A glutamine on a helix, flanked by isoleucines and a turn away from a phenylalanine, marks the site studied here on the NifU-like protein of [Eubacterium] brachy. The binder is a 126-residue nanobody. Nothing below comes from measurement: every structure and every effect on binding is a prediction.

Target sequence: MGETINNIKAILDQIRPFLQRDGGDIEFVEYIEDKKTVVVKLQGACSGCPGAQMTLKGVVENVMKEALPEDVQYVEAVAF

Starting nanobody: QVQLVESGGGLVQAGGSLRLSCAVSGRLSPVSVIGWFRQAPGKEREFVATIYWYVGRILYADSVKGRFTISRDTAKNMVFLQMNSLKIEDTALYYCAVDQDGDSSDDTSPSAFDYWGQGTQVTVSS

Structure prediction before any mutation:
């Protein structure tokens, strides 16, 4: 459990430079183990671009599923 | 345990192209970074290109930007380096390497990489 969360956070850290180049960011919120779901918060300039937010959520979800196929199936973004 | 085998090196005229391949065997971590490095005679090993295995983020050395393209096929566990517009200065032994820890602040330094191939020679002639 803790190792999975550490891997999730490390993957998000690898994604951050893509977002920060454009004034955005991504934050880990929680991992819901029984639903294999990572909850994140999109921050900064990305919040003003709904199409970019949906694409980014999809990209992050695909990366997590490939890297942690037994632990993660979904990524959900919260508005806050 | 990760093993790396490079292939595709050879002799090519300046302005020509080569495609290097790196076969990766063993288990890569979720945060692995794979890179191409090169070493010319009498010089230190230098960064050429890196790719974050799952994230797909790519970095290039300034000297190769626009001429070289790194890519990977995660299904086949392969990494590639397409080298176009080759110059005599590109002559070197080219290495494939893996950083299992994925520390993005050090992903251009040879000291950050844990596993190395034996290299494939690229020789560019006039």
């Amino acid at each position: 459990m803790g190792e999975t969360i550490n891997n999730i956070k490390a993957i998000l850290d690898q994604i951050r430079p893509f977002l920060q180049r454009d004034g955005g960011d991504i934050e880990f919120v929680e991992y819901i183990e029984d639903k294999k779901t990572v909850v994140v918060k999109l921050q900064g300039a990305c919040s003003g671009c709904p199409g970019a937010q949906m694409t980014l959520k999809g990209v992050v979800e695909n990366v997590m599923k490939e890297a942690l196929p037994e632990d993660v199936q979904y990524v959900e973004a919260v508005a806050f | 345990q990760v093993q790396l085998v490079e292939s595709g090196g050879g002799l090519v005229q300046a302005g020509g192209s080569l495609r290097l391949s790196c076969a990766v065997s063993g288990r890569l971590s979720p945060v692995s970074v794979i890179g191409w490095f090169r070493q010319a005679p009498g010089k230190e090993r230098e960064f050429v290109a890196t790719i974050y295995w799952y994230v797909g983020r790519i970095l290039y050395a300034d000297s190769v930007k626009g001429r070289f393209t790194i890519s990977r096929d995660t299904a086949k566990n392969m990494v590639f380096l397409q080298m176009n517009s080759l110059k005599i200065e590109d002559t070197a032994l080219y290495y494939c390497a893996v950083d299992q820890d994925g520390d993005s602040s050090d992903d251009t330094s040879p000291s950050a990489f844990d596993y190395w191939g034996q290299g494939t020679q690229v020789t560019v002639s006039s």

Numbering runs sequentially along each chain, without an antibody scheme. The glutamine is target Q14, and the site extends along its helix from N7 to F18 and across to V63, E66, A67 and the loop residue L68. The nanobody approaches with P30 and V31 of CDR1 and Y52, Y54, V55 and R57 of CDR2. Mutations are always in the nanobody, and the residues they touch are the target's. Each mutant is made from, and compared with, the best design so far, called the incumbent.

How does P30I+Y54F+V55I affect the starting nanobody? P30 rests on target N7, A67 and L68, Y54 on E66 and A67, and V55 on Q14, I15 and F18. It probably underperforms by a wide margin, with no reliable bound arrangement. All the replacements are hydrophobic, so shape or the lost tyrosine hydroxyl may matter.

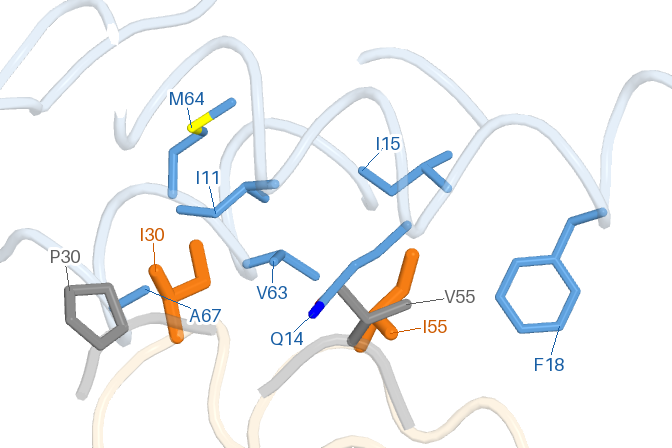
P30I and V55I on the earlier pose near target Q14, I15, F18 and A67, with old side chains gray, new ones orange and target residues blue. In every panel, a dashed line is a polar contact in that particular model; a bond that most other predictions lack is treated as absent in the text.

Would V31Y+Y54W+R57I help or hurt? V31 touches target A10 and hydrogen-bonds to Q14 through its backbone, Y54 covers E66 and A67, and R57 lies against P17 and F18. Hurt, and badly, the prediction says. No convincing complex forms, perhaps because the larger rings crowd the helices.

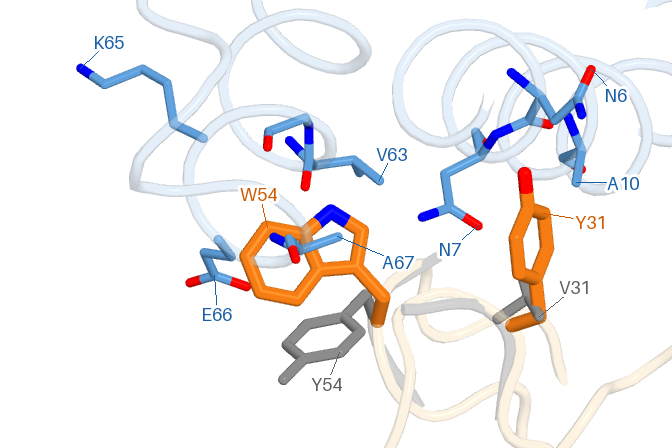
V31Y and Y54W on the earlier pose near target N7, A10, E66 and A67.

If V55F+G102R were the only difference, would binding stay the same? V55 meets target Q14, I15 and F18, while G102 in CDR3 only grazes Q14. No, predicted binding falls sharply. Both mutations add bulk, but without a dependable pose the contacts cannot explain the result.

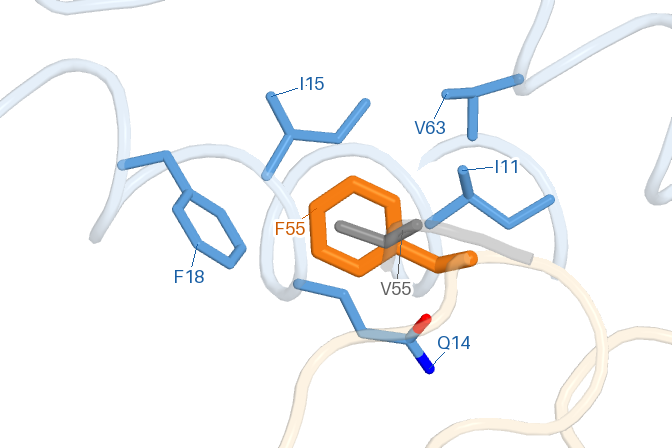
V55F beside target I11, Q14, I15, F18 and V63.

Is the Y52N+Y54E+V55M+R57Y version a better binder? These CDR2 residues span the site, with Y52 on target Q14, Y54 on E66 and A67, V55 on Q14, I15 and F18, and R57 on P17 and F18. No, it is predicted to be far poorer and finds no settled position. Contacting rings disappear at 52 and 54, and the new glutamate may repel target E66.

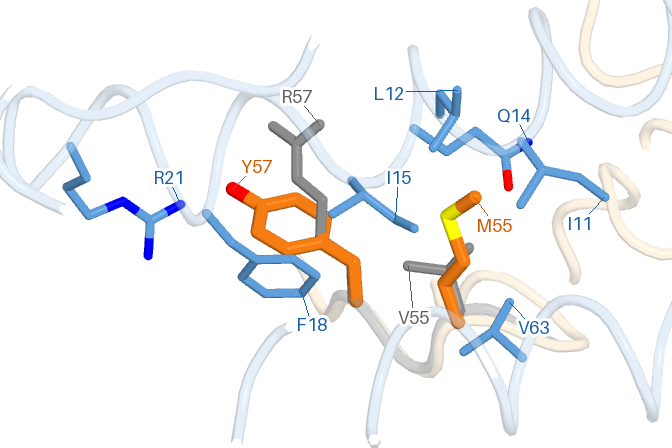
V55M and R57Y on the earlier pose near target Q14, I15, F18 and R21.

How does V31Q+Y54F+V55P+R57K compare with the incumbent? V31 sits by target A10 and Q14, Y54 by E66 and A67, V55 by Q14, I15 and F18, and R57 by P17 and F18. It probably does much worse, and its placement is uncertain. Proline could distort CDR2, and glutamine puts a polar group where valine supplied nonpolar packing.

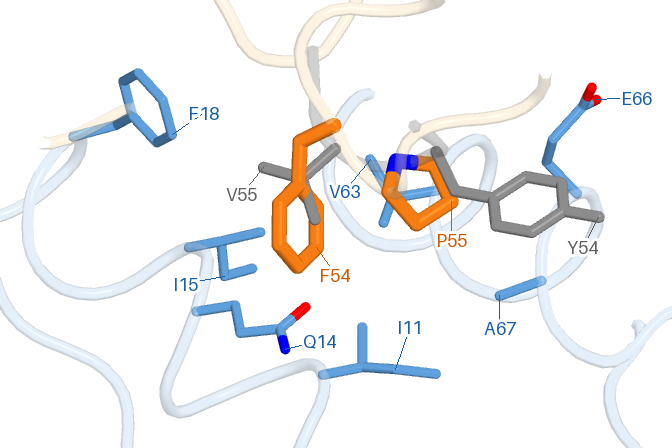
Y54F and V55P beside target I15, F18, E66 and A67.

Would Y52F+R57E+D101S+G102R help or hurt? Y52 leans on target Q14 and R57 on P17 and F18, while D101 has no lasting contact and G102 just brushes Q14. Help, by prediction, and this mutant becomes the incumbent. R102 forms a salt bridge with target E3, hydrogen-bonds to N7 and lies along N6 and A10. F52 keeps Q14, E57 keeps only F18, S101 stays clear, and V55 loses F18. Extending the interface along the helix may contribute, but no single mutation can be credited.

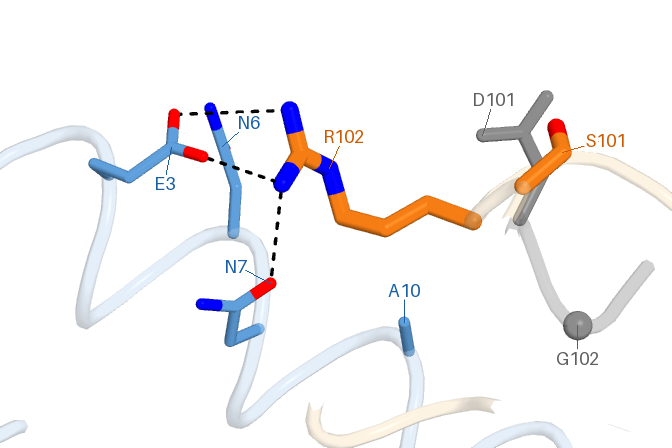
G102R and D101S near target E3, N6, N7 and A10, with the earlier binder laid onto the new pose.

With V55F+D106G as the only difference, would binding stay the same? V55 now touches target Q14 and I15, and D106 has no regular partner. Yes, predicted binding is about equal, so the incumbent stays. F55 contacts I15 and F18, and G106 remains uninvolved. P30 and V31 gain target I11, and V31 also packs against Q14, but P30 loses A67 and R102 loses N6. These shifts may cancel. V55F and G102R evidently can coexist, so their earlier failure seems to depend on the surrounding sequence.

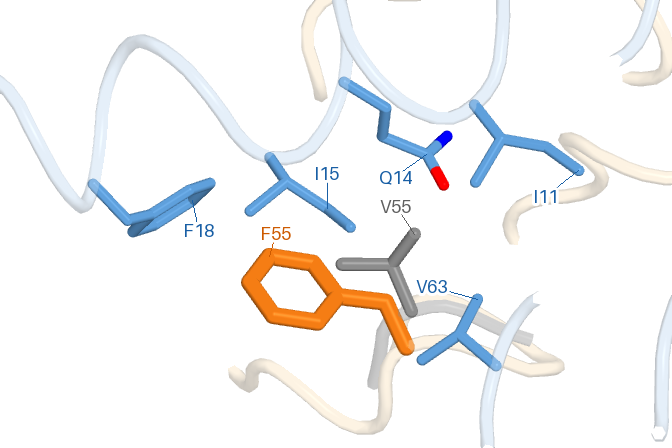
V55F among target I11, Q14, I15, F18 and V63.

Does F52L+Y54K+E57D+R102G make a better binder? F52 touches target Q14, Y54 touches E66 and A67, E57 touches F18, and R102 reaches E3, N6, N7 and A10. No, a much poorer one is predicted, with no trustworthy pose. Lysine might seem a match for E66, but any such benefit appears too small to offset the rings and side-chain length removed here.

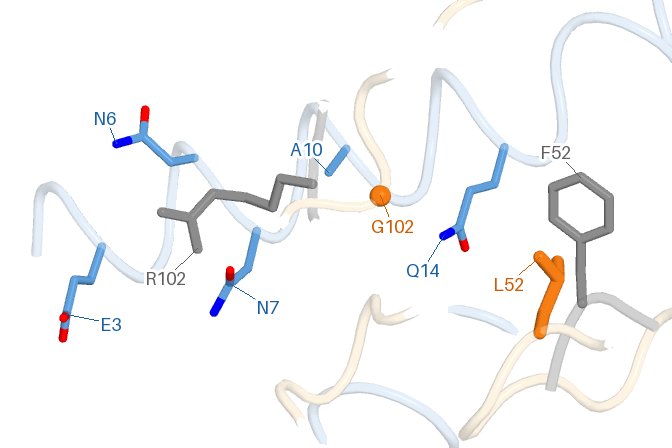
R102G and F52L near target E3, N7, A10 and Q14.

What does P30W+Y54G+R102T do to this binder? P30 nestles against target N7, A67 and L68, Y54 covers E66 and A67, and R102 stretches from A10 to E3. It probably falls far behind the incumbent, and no clear binding mode emerges. Tryptophan may be too large for the proline's niche, while glycine leaves nothing to cover A67.

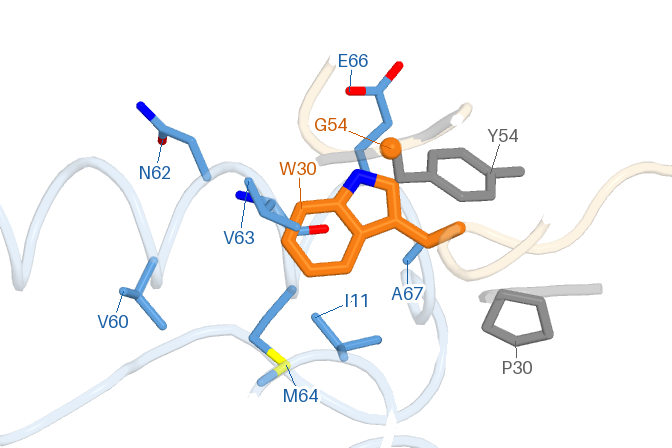
P30W and Y54G on the earlier pose near target I11, V63, E66 and A67.

Would P30T+F52L+Y54L+R102N help or hurt? The outgoing P30 meets target N7, A67 and L68, F52 meets Q14, Y54 meets E66 and A67, and R102 bonds to E3 and N7. Hurt, with a large predicted loss and no well-defined complex. Leucines keep the hydrophobic character but lack flat faces, and threonine gives up proline's backbone restraint. Either could matter.

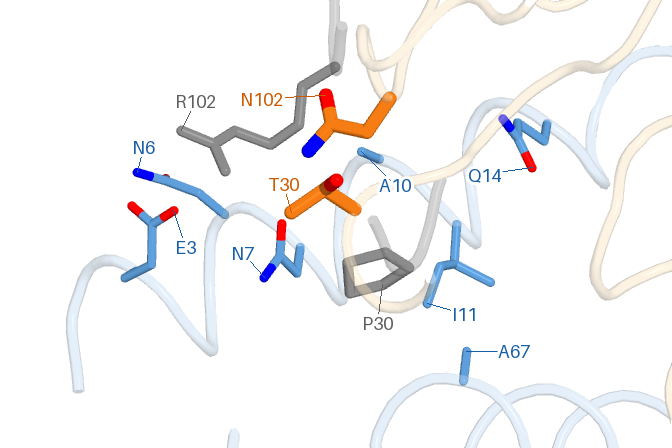
R102N and P30T on the earlier pose near target E3, N7, I11 and A67.

If only F52Y+R102H changed, would binding stay the same? F52 rests on target Q14, and R102 engages E3, N6, N7 and A10. No, it is expected to decrease. Y52 still lies on Q14, and H102 now packs against and hydrogen-bonds to that same glutamine, leaving the start of the helix. That withdrawal or the restored hydroxyl at 52 may be the cost, and the new hydrogen bond does not appear to repay it.

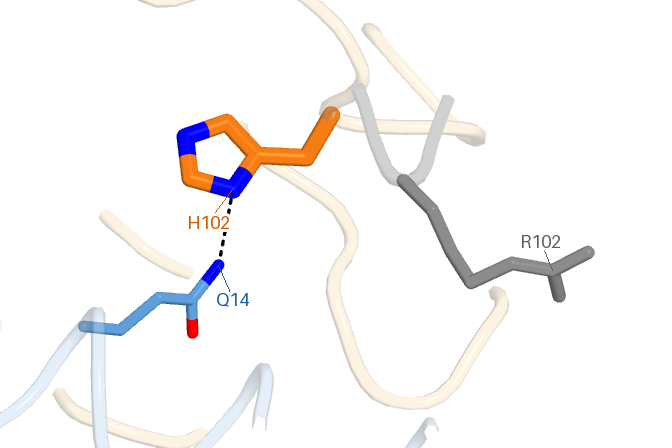
R102H beside target Q14, with the earlier binder laid onto the new pose.

Is the P30Y+V31I+E57I+R102Y version the better binder? P30 contacts target N7, A67 and L68, V31 contacts A10 and Q14, E57 contacts F18, and R102 runs from E3 to A10. No, it is modelled as far poorer, without a credible docking position. Enlarging both CDR1 residues could push the loop off the target, though the other mutations may share the blame.

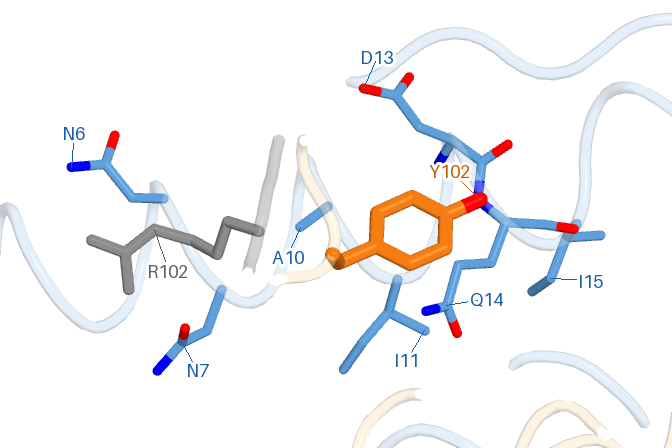
R102Y on the earlier pose near target N6, N7, A10 and Q14.

How does P30F+V31L+Y54Q+R102V fare? P30 and V31 lie against target N7, A10, Q14, A67 and L68, Y54 against E66 and A67, and R102 against E3, N6, N7 and A10. It probably underperforms greatly, and the prediction cannot place it reliably. Once more, a bulkier CDR1 and the missing ring at 54 are plausible causes.

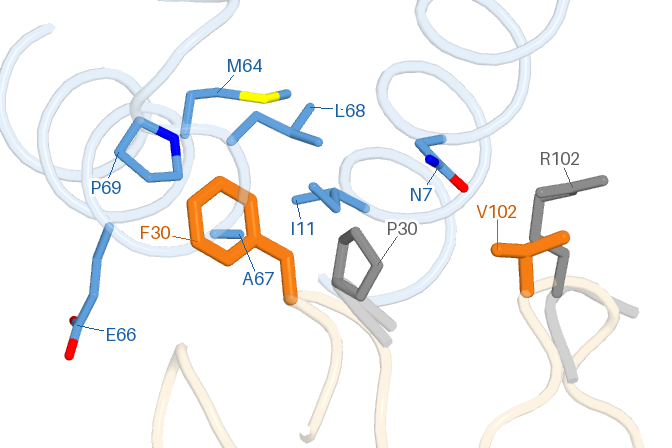
R102V and P30F on the earlier pose near target N7, I11, A67 and L68.

Would S32A+W53F+V55F help or hurt? Neither S32 nor W53 has a persistent target contact, and V55 touches Q14 and I15. Help, the prediction says, and this becomes the incumbent. F55 lies on the hydrophobic pair I15 and F18, a natural setting for a phenyl ring. P30 trades A67 for I11, and V31 gains packing on I11 and Q14. V55F gave similar contacts without a gain when paired with D106G, so A32 or F53, still off the target, may help by shaping the loops.

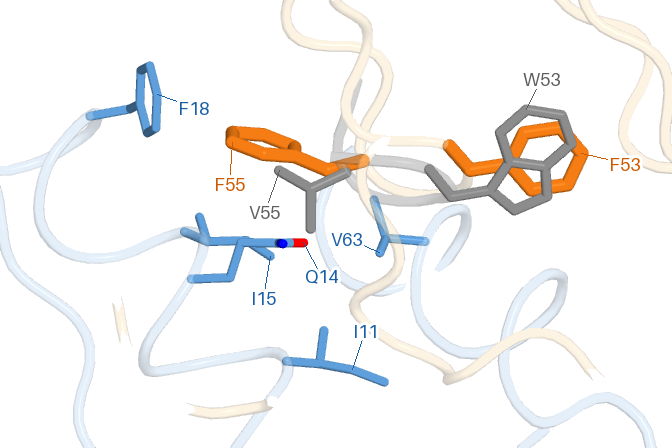
V55F and W53F near target I11, Q14, I15 and F18.

If I58T+R102L were the only difference, would binding stay the same? I58 makes no sustained contact, while R102 has its salt bridge to target E3, its hydrogen bond to N7 and its packing on A10. No, it is predicted to increase, and the mutant takes over as incumbent. T58 stays off the target and L102 only skims N7 and A10, so the contacts do not explain the gain. The salt bridge is apparently dispensable, perhaps because exposed charge pairs compete with water.

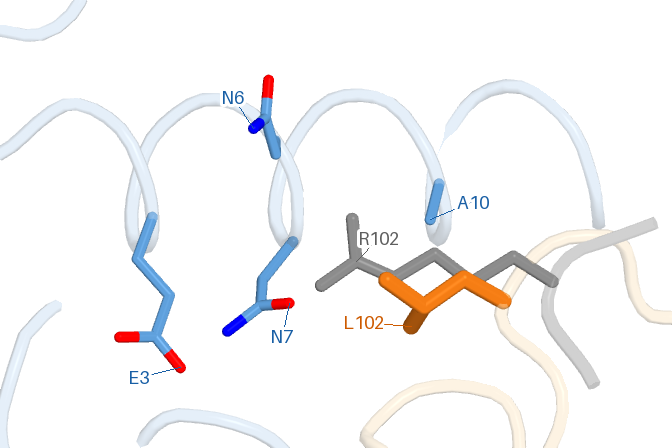
R102L beside target E3, N6, N7 and A10.

Is the F55Y+L102A version a better binder? F55 in the incumbent touches target Q14, I15 and F18, and L102 lightly meets N7 and A10. No, it is predicted to be poorer. Y55 retains I15 and F18, while A102 just grazes Q14. A hydroxyl may be unwelcome in this hydrophobic patch, or alanine may be too short to cover the helix near N7.

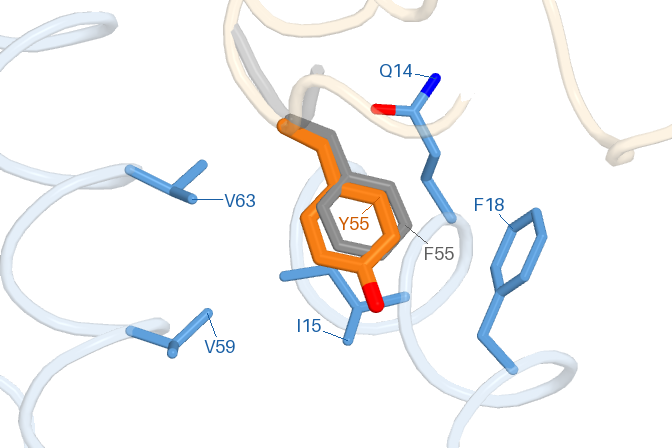
F55Y among target Q14, I15, F18, V59 and V63.

How does P30Y+Y54I affect this binder? P30 now fits against target N7, I11 and L68, and Y54 still covers E66 and A67. It probably performs far below the incumbent, with no secure pose. With the rest of the interface unmutated, the loss suggests that at least one of these positions is selective about shape.

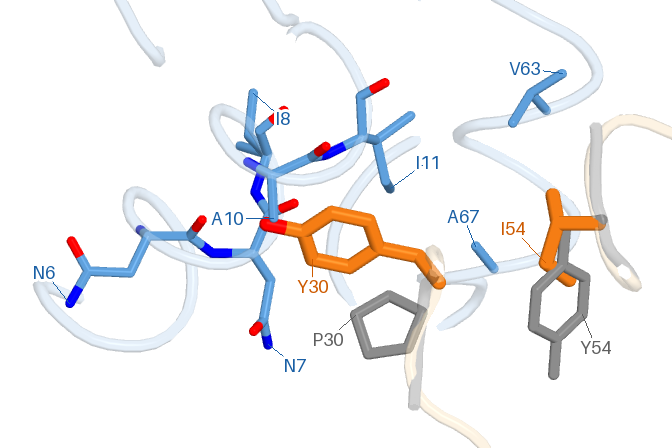
P30Y and Y54I on the earlier pose near target N7, I11, V63 and A67.

Would P30L+F55R+L102G help or hurt? P30 touches target N7, I11 and L68, F55 touches Q14, I15 and F18, and L102 brushes N7 and A10. Hurt, and heavily, by prediction. No consistent complex appears. Arginine would bring a charge into a hydrophobic patch, although losing the proline or the leucine could also contribute.

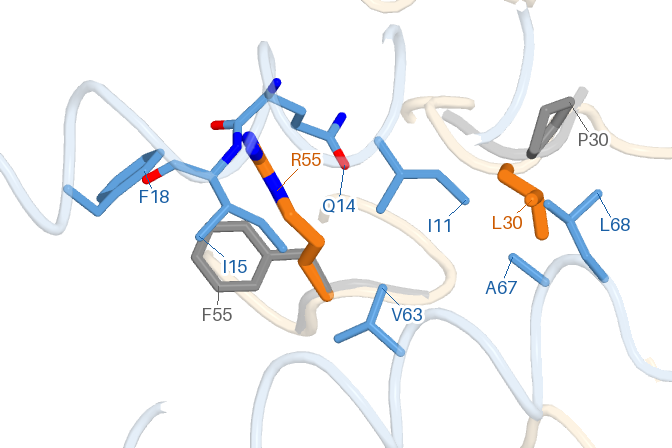
P30L and F55R on the earlier pose near target I11, I15, F18 and L68.

The best design overall is therefore the I58T+R102L mutant, which differs from the start by S32A+Y52F+W53F+V55F+R57E+I58T+D101S+G102L. It is predicted to bind far better than the starting nanobody, through a confidently modelled interface.

Final nanobody: QVQLVESGGGLVQAGGSLRLSCAVSGRLSPVAVIGWFRQAPGKEREFVATIFFYFGETLYADSVKGRFTISRDTAKNMVFLQMNSLKIEDTALYYCAVDQSLDSSDDTSPSAFDYWGQGTQVTVSS

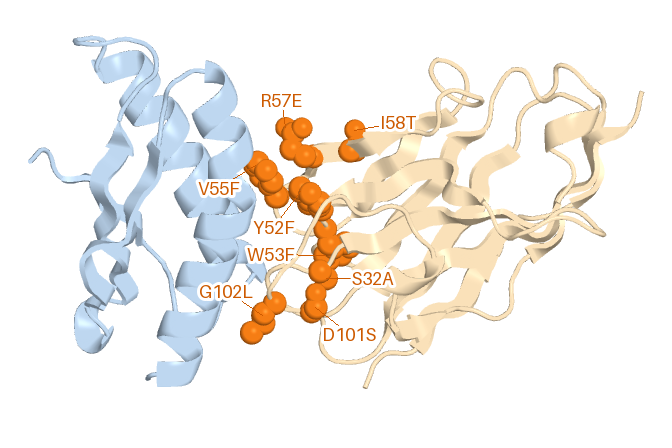
The final complex, with the target pale blue, the binder pale orange and side chains that differ from the start as orange spheres.

For this target, the predictions favor compact CDR1 residues beside an aromatic CDR2. Binder P30 fits against target N7, I11 and L68, and V31 packs on A10, I11 and Q14 while its backbone hydrogen-bonds to Q14. Y54 covers E66 and A67, with framework T74 also touching and hydrogen-bonding to E66. Every mutant that replaces P30, V31 or Y54 fares far worse in the predictions. None changes one of them alone, so keeping them is prudent without each being proven essential.

Around target Q14, I15 and F18, the favored arrangement is phenylalanine at binder positions 52 and 55, with E57 resting on F18, although valine also serves at 55. At 102, the predictions favor leucine or arginine, both long enough to reach target N7 and A10, and no charge seems required. They argue against added bulk in the CDR1 contacts, loss of the rings at 52 and 54, and polar or charged groups at 55.